# Substitutions in a minibinder against SlyD

The target is the FKBP-type peptidyl-prolyl cis-trans isomerase SlyD from Treponema pallidum.

Target sequence: MKIANECVVNIEYTLRDDTGEIIDSSDVMGALEYVQGHGMIIPGLETALINREEGEEFSVTIPPVGAYGEVQEDLRMTVGRDQFPPNVPIEVGMRFDAGSGGDSRPVTVTDVQGETIIVDGNHPLAGKTLHFEVAVRSVREATDDDLAALLFRESTSGGGCGSGAGGCGSCGAGCH

Starting binder: SSRLARILRRILDLLLEYREEDGGDSYFAEFLEKFEEFYEKAYKAKSEEEVKKYAKRGKLIVEIMETLWLIDTESEIFKEIKKLLEELN

Modelled complex:
């Protein structure tokens, strides 16, 4: 069966950056299961999977526009030191979740200027060209139950940060 | 149990300490959970080949975390983790 919209697809993958370093892998994160045509994975990868078949292996290079986008300056924000625990050193490179409720997102401290902390809310892969090696493990038609189960997993697991852009509930250390 | 599993445990303890001292985000937490899973599989493994497999996967998790800047590479805790990663070879 060829991958088309409304197929349940299971893939194994290795993702590398331009230096050849591994930045994600199904060996450590588990195989990726998704429904084609629902934006559950990055658009460049979803497009590359169209018409692929079970057992097929391939490589694809995806520019930022098809992946996590370019670095966005408007995701860099100024936060007052008073939003942080008192007497705890705040240093460049620290990461934590910022925001409230379902709108929290991971941020990195990029500068400390007295009472002013600069944070960056860009995805860690923003601005990166992605080099995938993919193995298609299974392809089948989705049932209504499959769609409900997979979409429910997306809404509760947060693993689909590329499909819901900051809407998933697990985008943060120590989710508040 | 095996030497590799003991090294993985020491790394796990350091990753947990890092989270408490330096904070982490949901990406860090997700990789930490995967690391703990591979440590437990290595601890329960019945062959040296299985222990080596899970040790390699544990090492890969930490290397990905470093490459993605999910860990402050200047932290003393991470420097100790890097020393332990060399012992997994």
């Amino acid at each position: 069966m060829k991958i088309a919209n409304e197929c349940v697809v299971n893939i194994e993958y290795t993702l590398r950056d331009d230096t050849g370093e591994i930045i994600d892998s199904s060996d450590v994160m588990g195989a990726l299961e998704y429904v084609q045509g629902h934006g559950m994975i990055i658009p460049g990868l979803e497009t590359a999977l169209i018409n692929r078949e079970e057992g097929e292996e391939f490589s694809v290079t995806i520019p930022p526009v098809g992946a996590y986008g370019e670095v966005q300056e408007d995701l860099r924000m100024t936060v007052g030191r008073d939003q942080f625990p008192p007497n705890v050193p705040i240093e460049v490179g620290m990461r934590f979740d910022a925001g409230s409720g379902g709108d929290s997102r991971p941020v990195t401290v990029t500068d400390v200027q007295g009472e002013t902390i600069i944070v960056d809310g860009n995805h860690p892969l923003a601005g990166k060209t992605l080099h995938f090696e993919v193995a298609v493990r299974s392809v089948r038609e989705a049932t209504d139950d499959d769609l409900a189960a997979l979409l429910f997993r997306e809404s509760t697991s947060g693993g689909g940060c590329g499909s819901g852009a900051g809407g998933c509930g697990s985008c943060g250390a120590g989710c508040h | 149990s095996s030497r590799l599993a003991r090294i993985l445990r020491r790394i796990l303890d350091l990753l947990l300490e890092y989270r408490e001292e330096d904070g982490g985000d949901s990406y860090f937490a997700e990789f930490l959970e995967k690391f703990e899973e591979f440590y437990e599989k290595a601890y329960k493994a019945k062959s040296e080949e299985e222990v080596k497999k899970y040790a390699k996967r544990g090492k890969l998790i930490v290397e990905i975390m470093e490459t993605l800047w999910l860990i402050d590479t200047e932290s003393e805790i991470f420097k100790e983790i890097k020393k332990l990663l060399e012992e997994l070879n």

All structures here are computed, and the effects on binding are predictions that no experiment has checked.

## S26K+F31Y+W69G

In binder helix 2, Ser26 grazes target Asp97 and Pro106 and Phe31 grazes target Met29, while loop residue Trp69 just reaches target Arg95. What happens when all three change?

The design is predicted to bind better and becomes the current lead. Lys26 makes a backbone hydrogen bond to Asp97 and rests on Pro106, Tyr31 settles against Met29, and Gly69 remains marginal. This comparison cannot credit any single substitution.

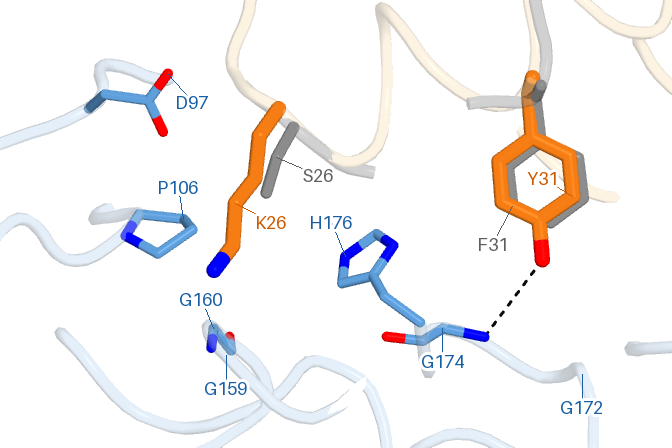
S26K and F31Y near target Asp97 and Pro106, with old side chains gray, new ones orange and target residues blue. Here and below, any dashes link polar atoms that lie close in one sampled model; only those that persist from model to model count as bonds in the text.

## D22Y+K26S

Binder Asp22, in helix 1, skims target Met94, and Lys26 meets target Asp97 and Pro106. How do tyrosine and serine compare?

The pair is slightly superior by the score and is carried forward. Tyr22 lies against Met94, while Ser26 keeps the backbone bond to Asp97 and adds another hydrogen bond. A ring may suit methionine better than a carboxylate does, though either substitution could contribute.

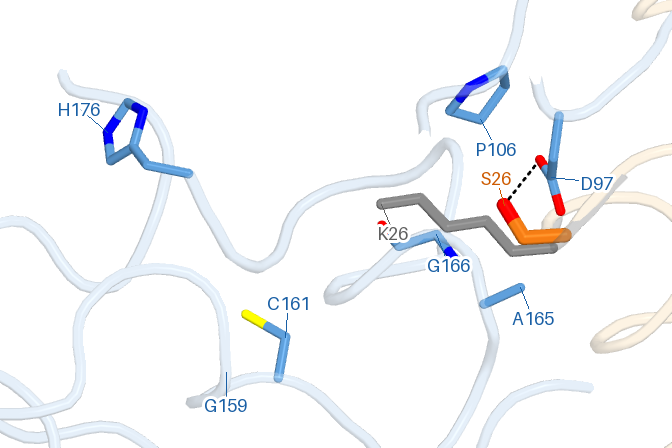
K26S beside target Asp97 and Pro106.

## E30K

Glu30, in binder helix 2, touches Gly169 and Ser170 in the target's C-terminal tail, hydrogen bonding to the latter's backbone. What does reversing its charge do?

The design is predicted to bind worse, so Glu30 stays. Lys30 contacts target Met29 and bonds to the backbone of target Cys161. Binder Asp25 now sits near target Asp97, and repulsion between these acids might contribute, but the contacts offer no firm explanation.

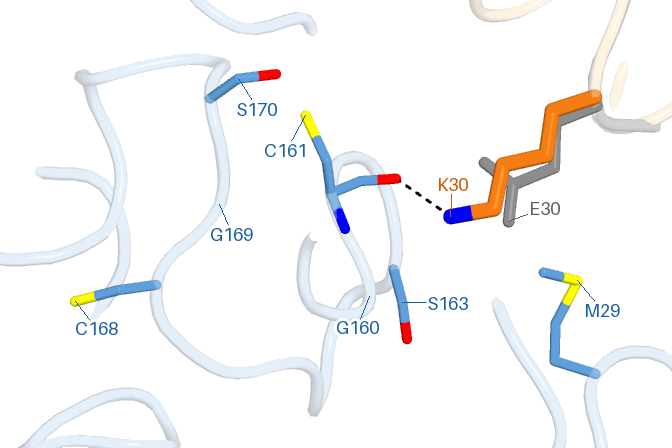
E30K with target Met29, Cys161, Gly169 and Ser170.

## Y27K+F38R

In binder helix 2, Tyr27 rests on target Pro106, Pro124, Gly169 and Cys171, and Phe38 on target Val28. What follows if both rings become basic side chains?

The result is far inferior by the score, and both rings stay. The binder cannot be placed reliably, so there are no new contacts to read. Charged groups probably cover proline and valine poorly, although the loss cannot be assigned to either position.

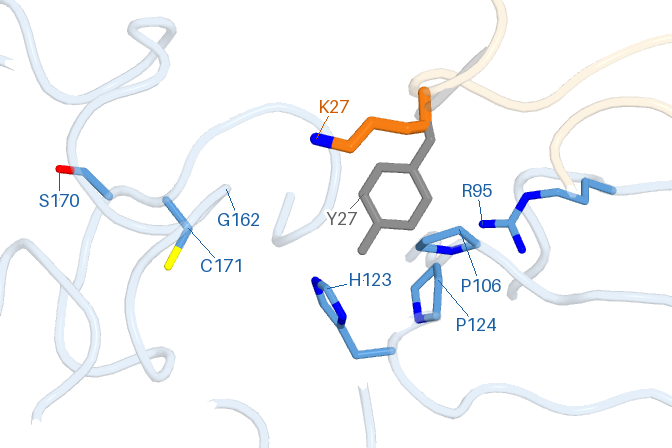
Y27K with target Arg95, Pro106 and Pro124.

## S26K

Binder Ser26 hydrogen bonds to target Asp97. How does lysine fare here as a lone substitution?

Predicted binding is about the same, and the current lead keeps serine. Lys26 retains the backbone bond to Asp97, trading the other bond for contact with target Pro106 and a bond to the backbone of target His176. This suggests that the earlier gains owed more to the accompanying substitutions than to position 26.

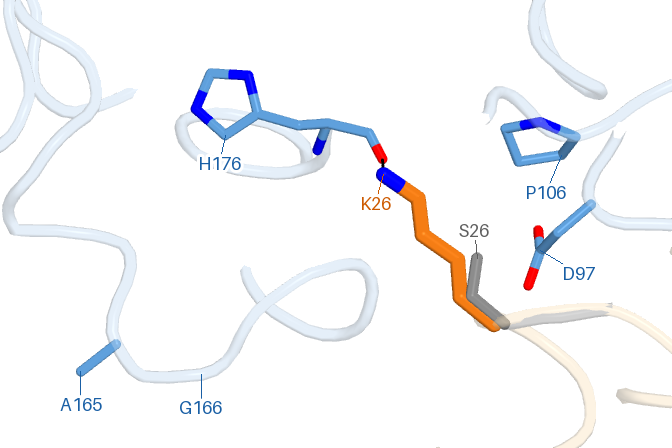
S26K with target Asp97, Pro106 and His176.

## T67N

Thr67, in binder helix 3, leans on Ile23 in a target strand. What comes of exchanging it for asparagine?

This design is predicted to bind better and takes over as the current lead. Asn67 lies against target Glu21 and hydrogen bonds to the backbone of target Ile22. Its amide probably reaches a backbone group that the shorter threonine misses, outweighing a lost contact between binder Arg57 and target Asp27.

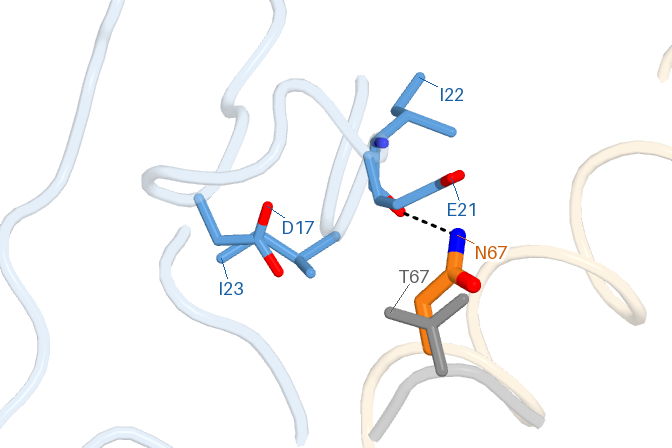
T67N with target Glu21, Ile22 and Ile23.

## I61T

Binder Ile61, also in helix 3, sits against Val28 in a target helix. How does a smaller, more polar residue do?

Threonine is superior by the score and is kept. It still touches Val28, which now also meets binder Tyr31 and Lys34. Binder Arg57 regains its packing against target Asp27 while losing a bond to that residue's backbone. The smaller side chain may let its neighbors close around Val28.

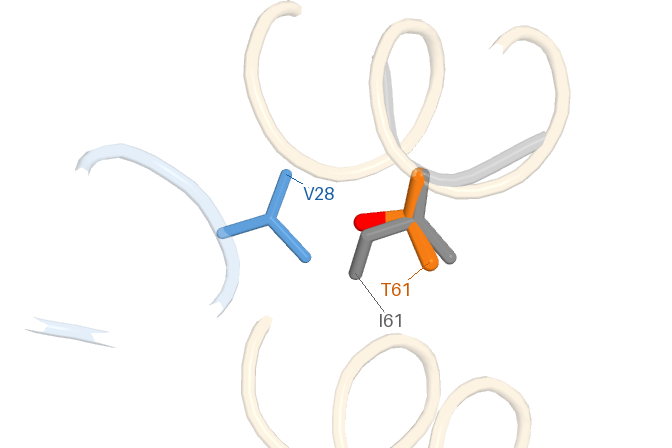
I61T beside target Val28.

## E21K+K34R

Binder Glu21, in helix 1, brushes target Val88, while Lys34, in helix 2, lies across target Val28 and Met29. What do lysine and arginine bring?

The design is about level by the score, and neither substitution is kept. Lys21 only skims target Val88 and Pro89. Arg34 touches Val28 and bonds to its backbone but leaves Met29, possibly an even trade.

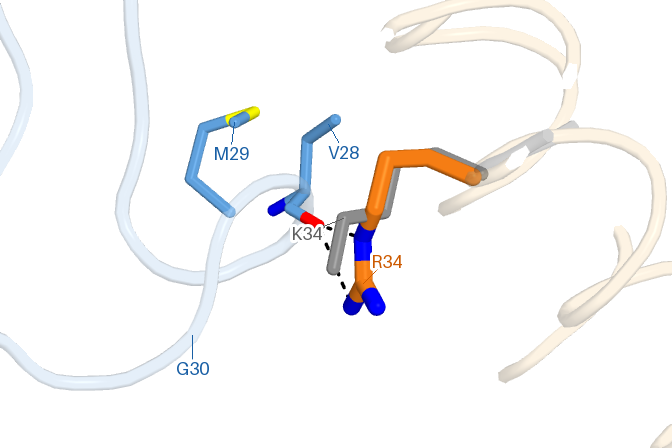
K34R with target Val28, Met29 and Gly30.

## A29N

Ala29, in binder helix 2, has no consistent contact with the target. What is the effect of an amide here?

Predicted binding hardly moves, so alanine remains. Asn29 finds no lasting partner either, which probably explains the result. Binder Tyr27 and Glu30 pick up contacts with the target's tail, without evident benefit.

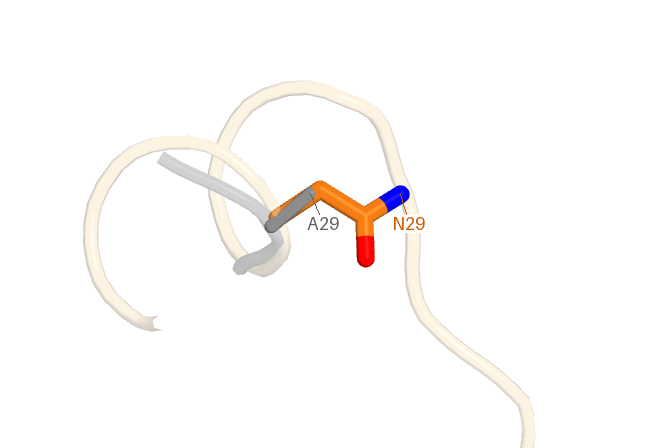
A29N, with no target residue near enough to draw.

## L60S+D72R

Leu60, in binder helix 3, contacts target Ile22 and Val28, and binder loop residue Asp72 lies near the similarly charged target Glu91. Where do serine and arginine leave the design?

It roughly ties with the current lead, which stands. Arg72 forms a salt bridge with Glu91, touches target Gly93 and Met94, and bonds to the backbone of target Val92. Ser60 scarcely reaches Val28, and binder Arg57 loses its salt bridge to target Asp27. A gain at 72 may be cancelling a loss at 60.

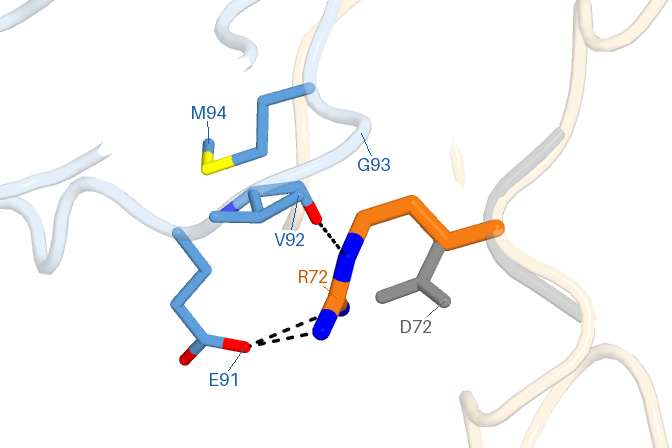
D72R with target Glu91, Val92, Gly93 and Met94.

## E21K

Binder Glu21 has only a glancing contact with target Val88. What does the charge reversal do by itself?

The design is predicted to bind about equally well and is set aside. Lys21 stays at the fringe of target Val88 and Pro89, apparently too peripheral for its charge to matter.

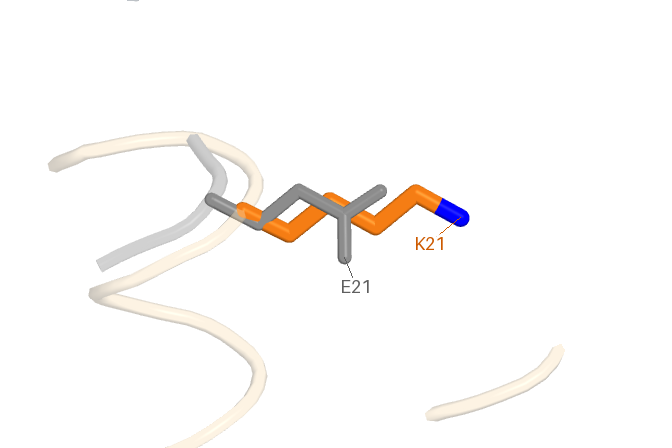
E21K, with no target residue within drawing range.

## E21F

What if binder Glu21, at the edge of target Val88, becomes a hydrophobic ring?

The score is essentially unchanged, and glutamate stays. Phe21 also just grazes Val88. Since acidic, basic and aromatic residues perform alike, this position probably lies outside the working interface.

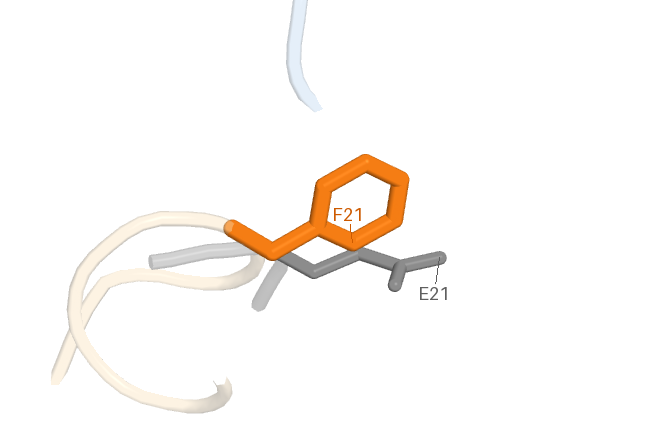
E21F, with no target residue close enough to appear.

## Y31F

Binder Tyr31 covers target Val28 and Met29. What happens without its hydroxyl group?

Predicted binding is much the same, and the current lead retains tyrosine. Phe31 covers the same two residues, so the ring seems to supply what matters. This hints that W69G contributed to the first gain, though it is not tested alone and the surroundings have since changed.

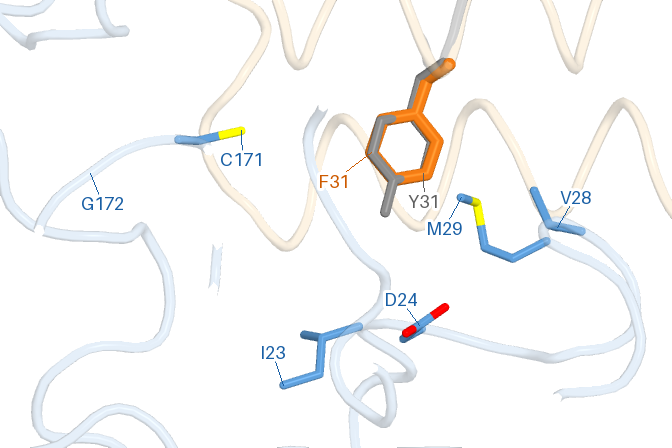
Y31F with target Ile23, Asp24, Val28 and Met29.

## Y22I

Binder Tyr22 rests against Met94 in a target strand. How does a branched aliphatic side chain compare?

The two are comparable by the score, and Tyr22 stays. Ile22 makes only light contact with target Val88 and Met94, so close aromatic packing appears dispensable. Any earlier benefit from D22Y may have come partly from removing aspartate.

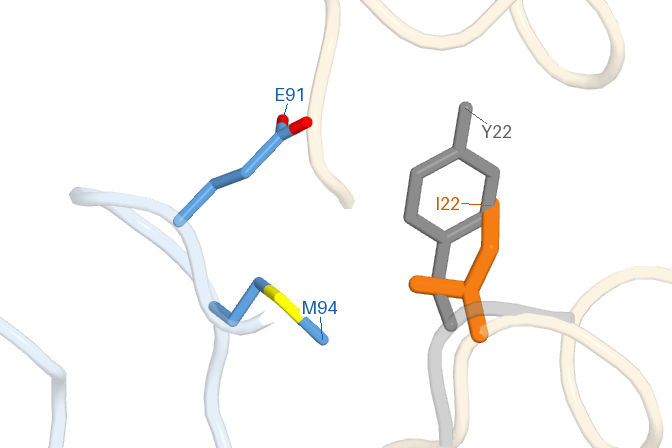
Y22I with target Glu91 and Met94.

## D72I

Binder Asp72 still sits close to target Glu91. What does isoleucine do here, with binder Leu60 in place?

The design is predicted to bind slightly better and becomes the current lead. Ile72 nestles against target Gly93 and Met94, and the pairing of like charges disappears. Relief of repulsion and added packing are plausible reasons, and arginine offered both in the design that also gave up Leu60.

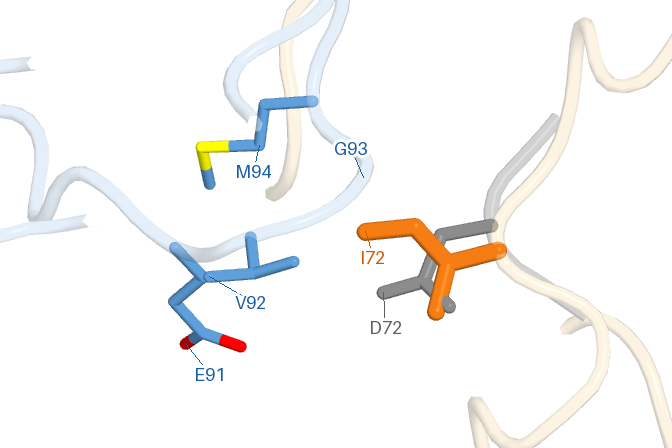
D72I with target Glu91, Gly93 and Met94.

## L70K

Leu70, in a binder loop, lies along target Arg95. What results from putting lysine there?

The design is predicted to bind far worse, so leucine is retained. Lys70 still touches Arg95 but brings a positive charge beside it. Binder Gly24 loses its backbone bond with Arg95, binder Ser26 a hydrogen bond to target Asp97, and binder Leu68 its contact with target Leu125. Repulsion probably unsettles this whole patch.

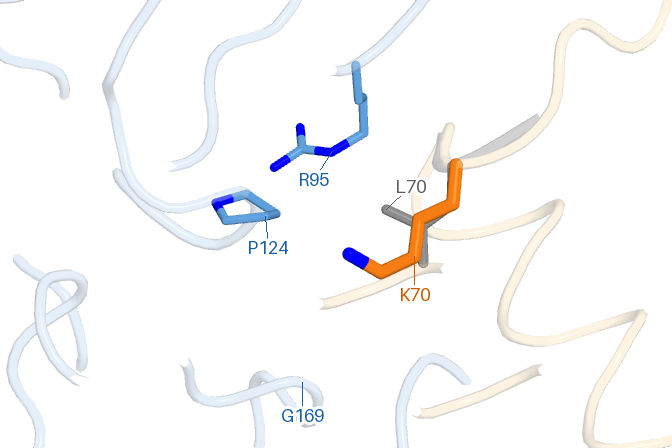
L70K with target Arg95, Pro124 and Gly169.

## D22Y+F31Y+I61T+T67N+W69G+D72I

The best design overall carries these substitutions. It is predicted to bind far better than the start, with a confidently modeled interface.

Final binder: SSRLARILRRILDLLLEYREEYGGDSYFAEYLEKFEEFYEKAYKAKSEEEVKKYAKRGKLTVEIMENLGLIITESEIFKEIKKLLEELN

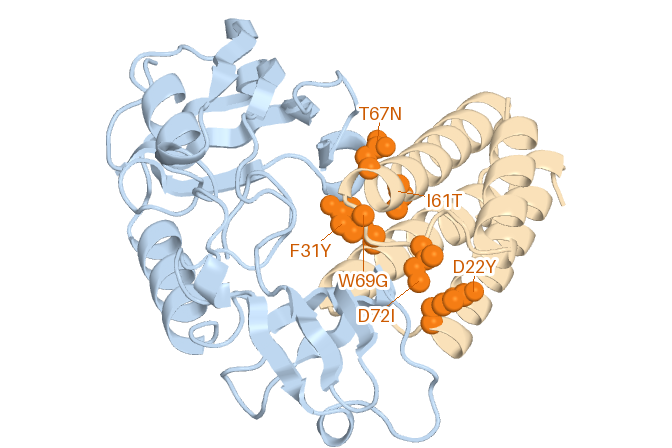
The final complex, with the target pale blue, the binder pale orange and side chains that differ from the start as orange spheres.

## What the predictions favor against SlyD

Around target residues 21 to 29, the predictions favor mostly nonpolar cover. Binder Leu60, Ile64 and Leu68 meet target Ile22 and Ile23, while rings at binder positions 31 and 38 meet target Val28. The compact threonine is preferred to isoleucine at 61, and asparagine at 67 reaches the target backbone. Binder Arg57 pairs with target Asp27, and glutamate outperforms lysine at binder position 30.

Around target residues 91 to 97, they favor accommodating Arg95: binder Asp25 supplies a salt bridge, Gly24 a backbone bond and Leu70 an uncharged surface. Binder Ser26 bonds to target Asp97, binder Tyr27 covers target Pro106 and Pro124, and isoleucine is modestly preferred to aspartate at 72.

The clearest things to avoid are a positive charge at binder position 70 and replacing the rings at 27 and 38 together with basic residues. Binder positions 21, 26 and 29 tolerate the alternatives tried. Contacts with the target's glycine-rich tail shift from model to model, so the predictions give little reason to design around them.